Point mutations in a minibinder against an ArsR family transcriptional regulator from Rhodothermus marinus

Target sequence: MTARPDNDQPQVAATASCCVPPRLQRLPASEAGHRARQLKALGHPVRLQILHLLAQAGDALCVCDIEAYFELKQPTISHHLRWLKEAGFLAAEVRGTYTYYRLQPEALSGLTGWLQQLTM

Starting binder sequence: DRWDSLSPEERGRRVYALQQFYHRAVRAALRRGDDSPEARRRIAYERARFHYYHDRYAEEQDRYRAQQ

All structures and all effects on binding described here were computed predictions, and none was measured.

Trial 1. Introduced into the starting binder, Y57D was predicted to boost binding. Tyr57, in the binder's second helix, had made no lasting contact with the target, whereas the smaller aspartate lay against target Tyr98 and formed a hydrogen bond with it. Binder His54 also gained contact with target Cys62 and Tyr100, suggesting that this stretch of helix sat more snugly. The variant became the parent sequence.

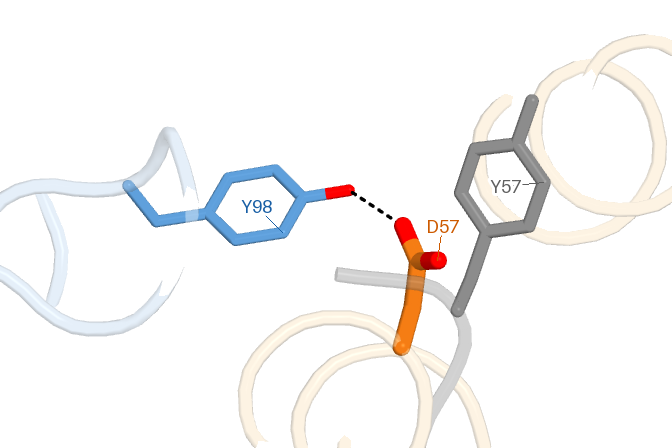
Y57D beside target Tyr98, with the old side chain in gray, the new one in orange and target residues in blue. Only one of the repeated predictions is pictured each time, with dashes for its possible hydrogen bonds; the description keeps to bonds found in a majority of the models.

Trial 2. Variant R47H was predicted to preserve affinity. Arg47, also in the second helix, had formed a salt bridge with target Asp65, which the shorter histidine only grazed. Binder Tyr22 gained contact with target Ala68, perhaps offsetting the loss. The salt bridge was evidently dispensable in this variant, but the parent sequence was kept.

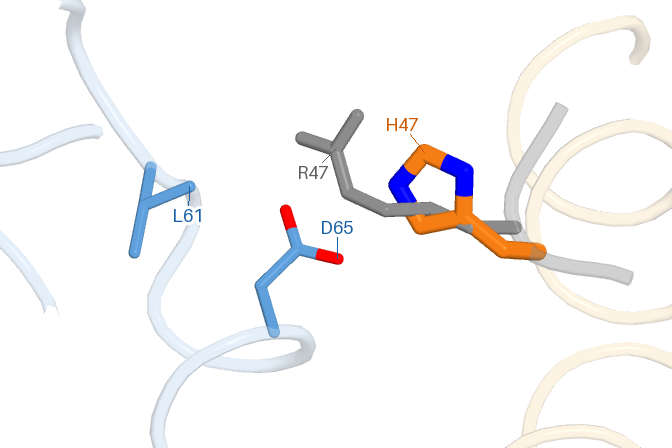
R47H with target Leu61 and Asp65.

Trial 3. With R65D in the binder, the complex was expected to be less stable. Arg65, near the binder's C-terminus, had donated a hydrogen bond to the backbone of target Gly96. Aspartate, short and ordinarily unable to donate such a bond, found no steady partner, and binder Gln61 lost its hydrogen bonds to target Thr97. This end of the helix had probably loosened, and the mutation was dropped.

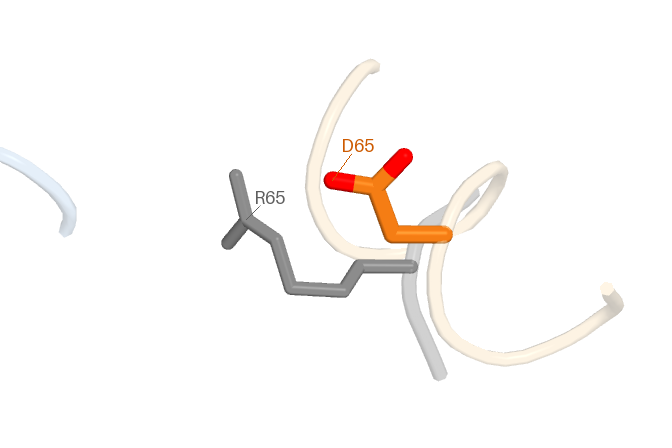
R65D, with the old binder laid onto the new pose and no target residue near enough to be drawn.

Trial 4. Y22L severely impaired predicted binding. Tyr22, in the binder's first helix, had rested against target Asp65 and formed a hydrogen bond with it. Leucine lacks both the flat ring and the hydroxyl, so the trial could not tell which mattered. The variant could not be placed reliably on the target and was discarded.

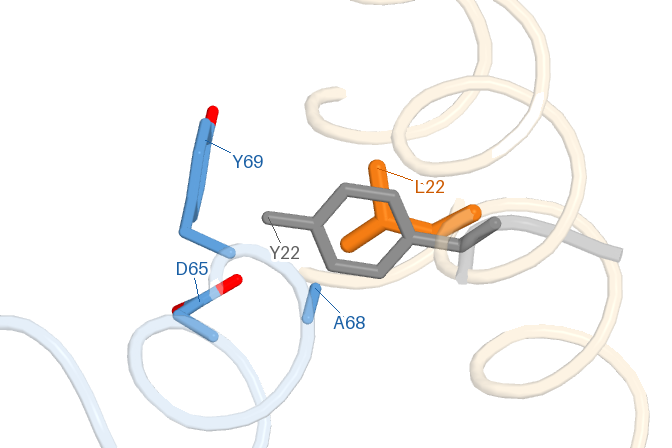
Y22L with target Asp65, Ala68 and Tyr69.

Trial 5. With R47L, the modelled association seemed to deteriorate sharply, leaving no trustworthy binding arrangement to inspect. The salt bridge to target Asp65 was necessarily gone, but histidine had given that up at little cost. A branched, nonpolar side chain may have been an especially poor neighbor for the carboxylate. Arg47 was retained.

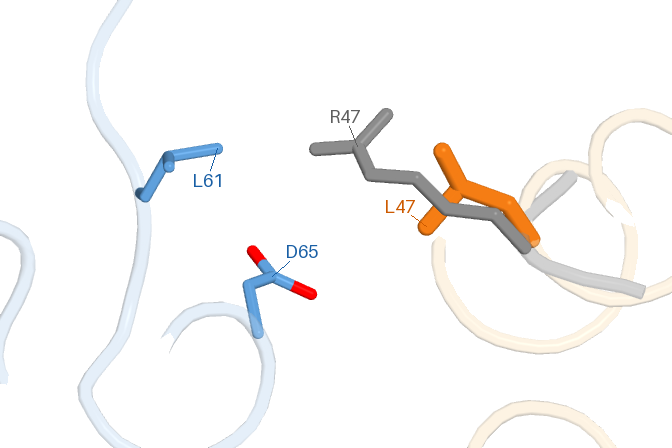
R47L with target Leu61 and Asp65.

Trial 6. Predicted engagement of the target waned in the R27Y variant. From the first helix, Arg27 had formed hydrogen bonds with the backbone of target Glu67, Ala68 and Phe70, at the end of a helix where exposed carbonyls typically welcome a positive donor. Tyrosine lay against target Glu71 instead, apparently a poor exchange, and was not adopted.

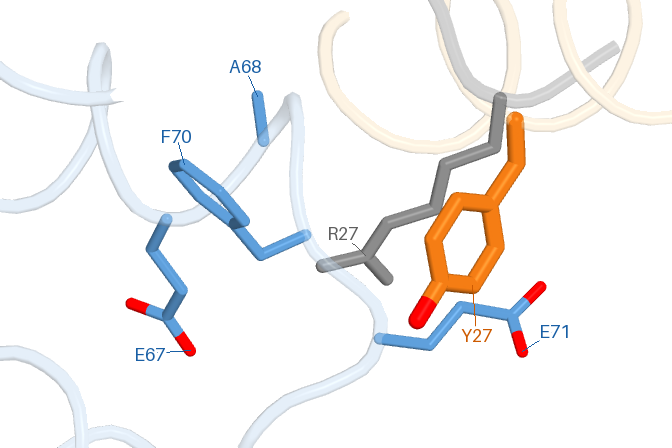
R27Y with target Glu67, Ala68, Phe70 and Glu71.

Trial 7. Placed in the parent sequence, L30E was predicted to impair binding. Leu30, in the first helix, had leaned on target Tyr69. Glutamate kept that contact, but its charge was probably less suited to an aromatic neighbor than leucine's hydrocarbon. Binder His51 also lost contact with target Tyr100. Leucine stayed.

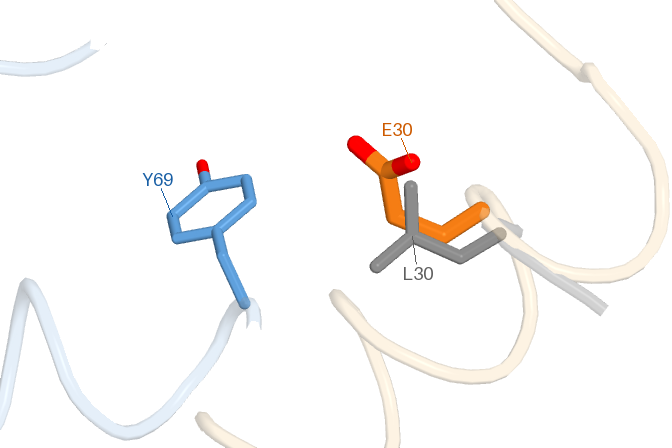
L30E with target Tyr69.

Trial 8. Variant R27F lowered the computed affinity. Phenylalanine only brushed target Ala68 and Phe70 and had no side-chain donor to replace arginine's hydrogen bonds to the backbone. As with tyrosine, an aromatic ring seemed no substitute for the guanidinium group, and the parent sequence stood.

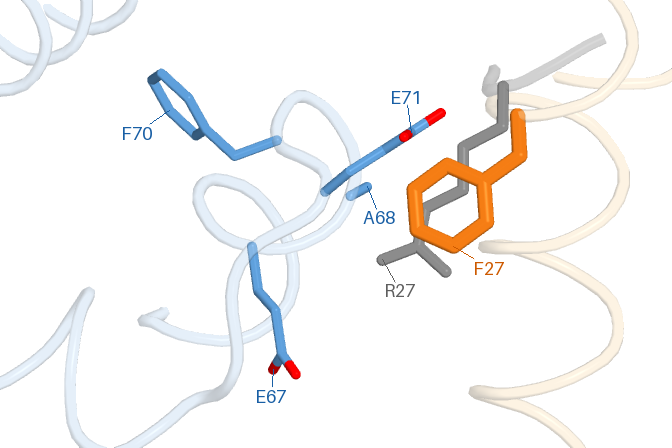
R27F with target Glu67, Ala68, Phe70 and Glu71.

Trial 9. Once the binder acquired R47Q, the complex was predicted to be less stable. Glutamine scarcely reached target Asp65, and the binder lost both the Arg27 bond to target Ala68 and the His51 contact with target Tyr100. The tolerated histidine had caused the same losses, though with a gain at binder Tyr22, so the contacts did not clearly explain the difference. The mutation was set aside.

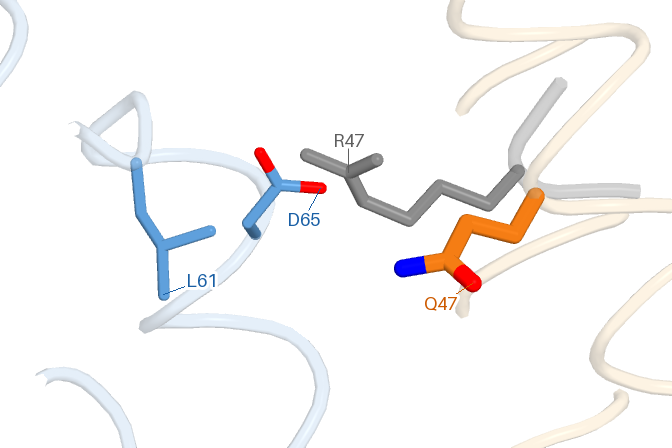
R47Q with target Leu61 and Asp65.

Trial 10. H54R improved predicted binding. His54, in the second helix, had touched target Cys62, Cys64, Tyr98 and Tyr100, with a hydrogen bond to Tyr100. Arginine kept all but the Cys64 contact and added a salt bridge to target Asp65, while binder Arg47 traded its own bridge for a hydrogen bond to target Tyr69. A long, positive side chain appeared to suit this site between aromatic rings and an acid. The variant became the parent sequence.

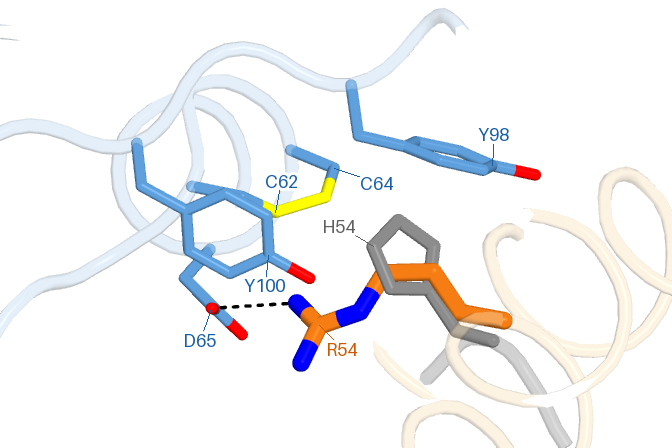
H54R with target Cys62, Cys64, Asp65, Tyr98 and Tyr100.

Trial 11. With R47Y, the predicted association seemed to weaken. Tyrosine lost arginine's hydrogen bond to target Tyr69 and made no persistent contact of its own. Binder Tyr22 and His51 also lost contacts with target Asp65, suggesting that the bulky ring disturbed the side chains gathered around that acid. It was not carried forward.

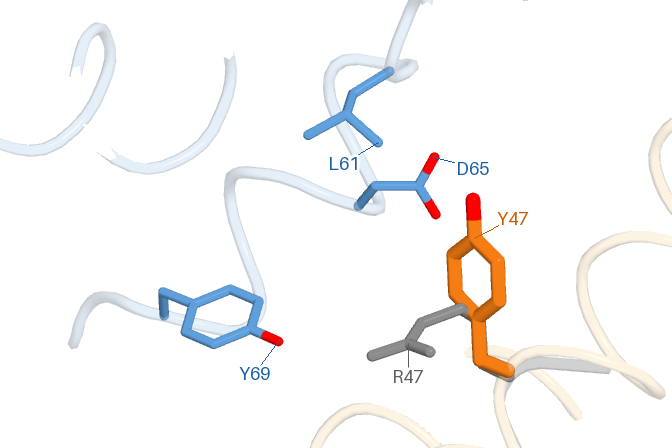
R47Y with target Leu61, Asp65 and Tyr69.

Trial 12. Modelled engagement of the target persisted essentially unchanged in the Y22F variant. Phenylalanine gave up the hydrogen bond and contact with target Asp65 but still lay against target Ala68. Set beside the large loss with leucine, this implied that the aromatic ring mattered more than the hydroxyl. The parent sequence kept Tyr22.

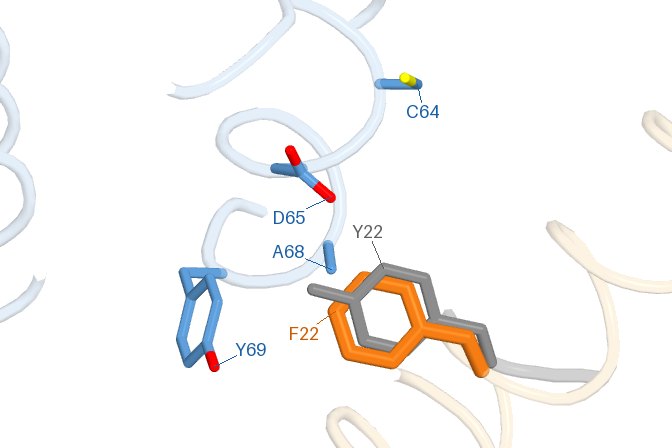
Y22F with target Cys64, Asp65, Ala68 and Tyr69.

Trial 13. Swapped into the parent sequence, Q19K was predicted to strengthen binding. Gln19, in the first helix, had rested on target Cys64, whereas lysine formed a salt bridge with target Glu67. The binder also shifted: its Arg47 regained the bridge to target Asp65, its His51 bonded to target Tyr100, and its Arg31 lost a bridge to target Glu71. Both the new charge pair and the repositioning may have contributed. This variant became the parent sequence.

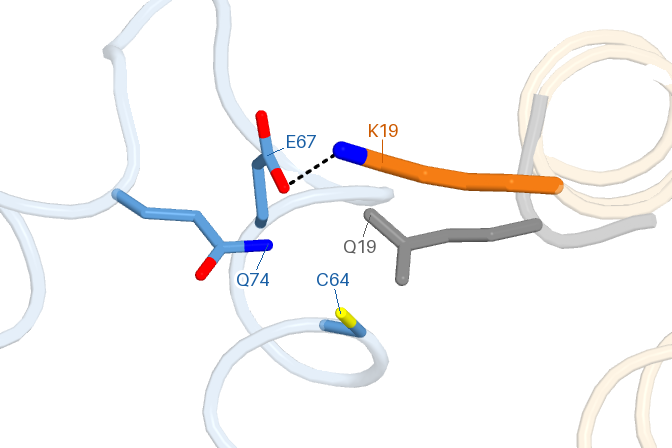
Q19K with target Cys64, Glu67 and Gln74.

Trial 14. Variant R54W was predicted to lower affinity greatly. In the shifted arrangement, Arg54 had lain against target Tyr98 and formed a hydrogen bond with target Tyr100. Tryptophan touched target Cys62, Cys64 and Tyr98 and moved the hydrogen bond to Tyr98, while binder His51 and Asp62 lost their bonds to target Tyr100 and Thr97, respectively. The rigid, neutral ring apparently could not stand in for a flexible cation, and it was rejected.

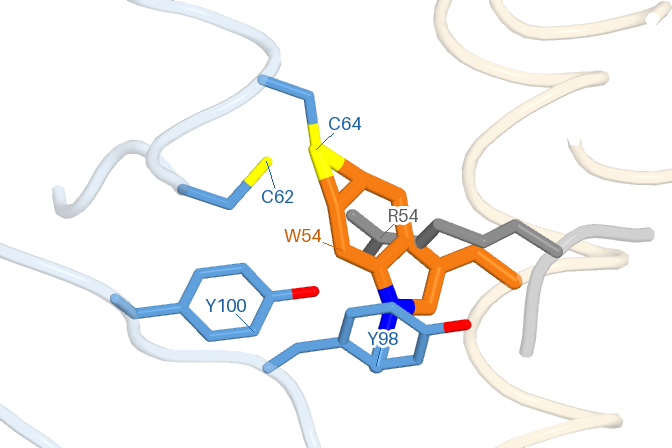
R54W with target Cys62, Cys64, Tyr98 and Tyr100.

Trial 15. With D55E, the complex was expected to lose stability. Asp55, in the second helix, had only skimmed target Tyr98, and glutamate did no more at target Tyr100. However, binder His51 came away from Tyr100, and binder Asp62 lost its hydrogen bond to target Thr97. Since the charge was unchanged, the added length was the likelier cause. Asp55 remained.

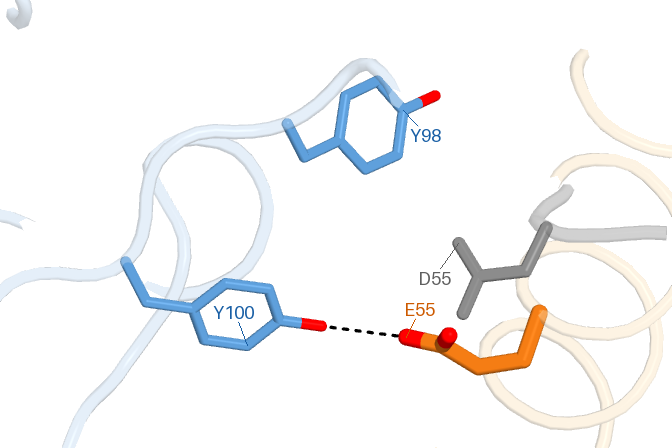
D55E with target Tyr98 and Tyr100.

Trial 16. R54H, which restored the starting residue, greatly impaired predicted binding. Like arginine, histidine touched target Tyr98 and formed a hydrogen bond with target Tyr100, although binder His51 lost its hold on Tyr100. The contacts did not account for the size of the loss, but the result again pointed to arginine's reach or charge. Arg54 was kept.

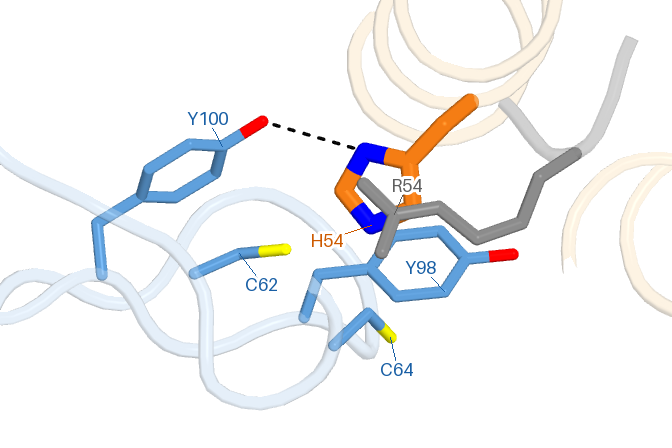
R54H with target Cys62, Cys64, Tyr98 and Tyr100.

Trial 17. With R47D, the computed association seemed to deteriorate badly. A salt bridge with target Asp65 gave way to two negative charges close together. Binder Tyr22 also parted from Asp65, and binder Lys19 lost its bridge to target Glu67. Repulsion had probably unsettled the surrounding interface, and the mutation was discarded.

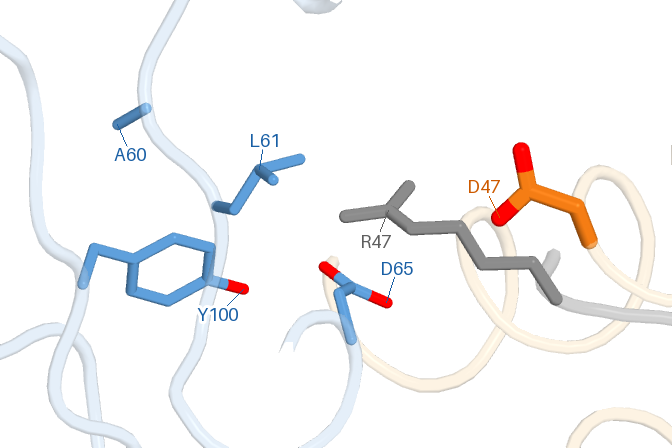
R47D with target Ala60, Leu61, Asp65 and Tyr100.

Trial 18. Predicted engagement fell steeply when R27Y was tried in the current parent sequence. The hydrogen bonds to the backbone of target Glu67, Ala68 and Phe70 were again lost, and this time tyrosine hardly met target Glu71. The gains at binder positions 19 and 54 had evidently not made Arg27 expendable, and it stayed.

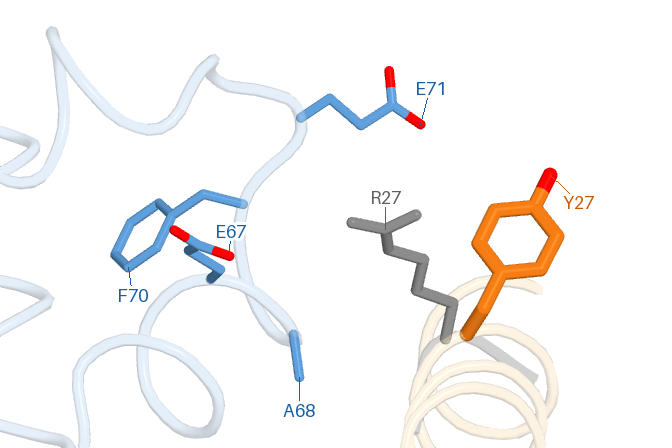
R27Y with target Glu67, Ala68, Phe70 and Glu71.

Trial 19. Introduced into the parent sequence, D55Y was predicted to weaken binding. Aspartate's glancing contact with target Tyr98 became an equally faint one with target Tyr100. Binder Arg31 regained its salt bridge to target Glu71, but binder His51 lost its hydrogen bond and contact with Tyr100, as it had with glutamate at position 55. A larger side chain here seemed to disturb its neighbor, and the mutation was not kept.

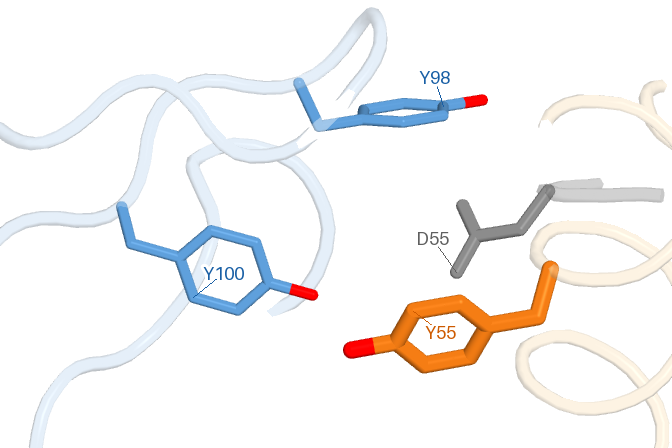
D55Y with target Tyr98 and Tyr100.

The best design overall carried Y57D, H54R and Q19K. It was predicted to bind far better than the starting binder, and its interface was modelled with confidence.

Final binder sequence: DRWDSLSPEERGRRVYALKQFYHRAVRAALRRGDDSPEARRRIAYERARFHYYRDRDAEEQDRYRAQQ

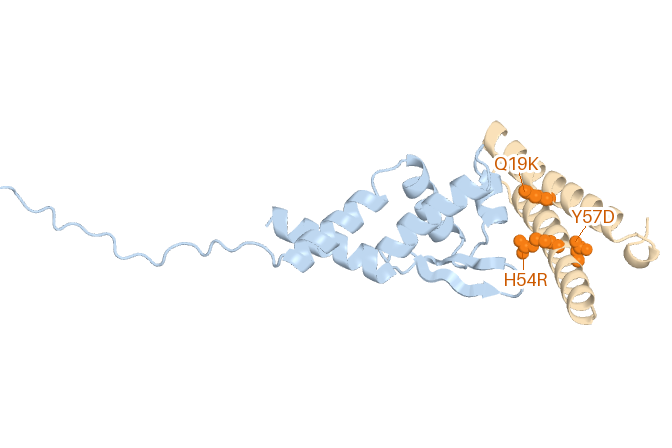
The whole final complex, with the target in pale blue, the binder in pale orange and the side chains that differ from the start as orange spheres.

The predictions favored a binder that met the target's acidic helix, around Asp65 and Glu67, with positive charges and hydrogen-bond donors. On the binder's first helix, this meant lysine at position 19 for target Glu67 and arginine at 27 for the backbone of target Glu67, Ala68 and Phe70. Position 22 needed an aromatic ring, with the hydroxyl optional, and position 30 preferred hydrophobic leucine against target Tyr69. Binder His23 and Val26 also contacted this part of the target, and binder Phe50 met target Cys64, but none of them was varied.

On the second helix, the predictions favored arginine at 47 for target Asp65, with histidine the only tolerated substitute tried, and arginine at 54 for target Tyr98 and Tyr100. Binder His51 linked target Asp65 and Tyr100, and seemed to do so best with a small aspartate nearby at 55, while binder Asp62 bonded to target Thr97. Aspartate was preferred to tyrosine at binder position 57 and arginine to aspartate at 65, although neither was among the main contacts of the final complex.

The largest predicted losses came from leucine at binder position 22, tyrosine at 27, leucine or aspartate at 47, and tryptophan or histidine at 54. The predictions also argued against phenylalanine at 27, glutamate at 30, glutamine or tyrosine at 47, and larger side chains at 55.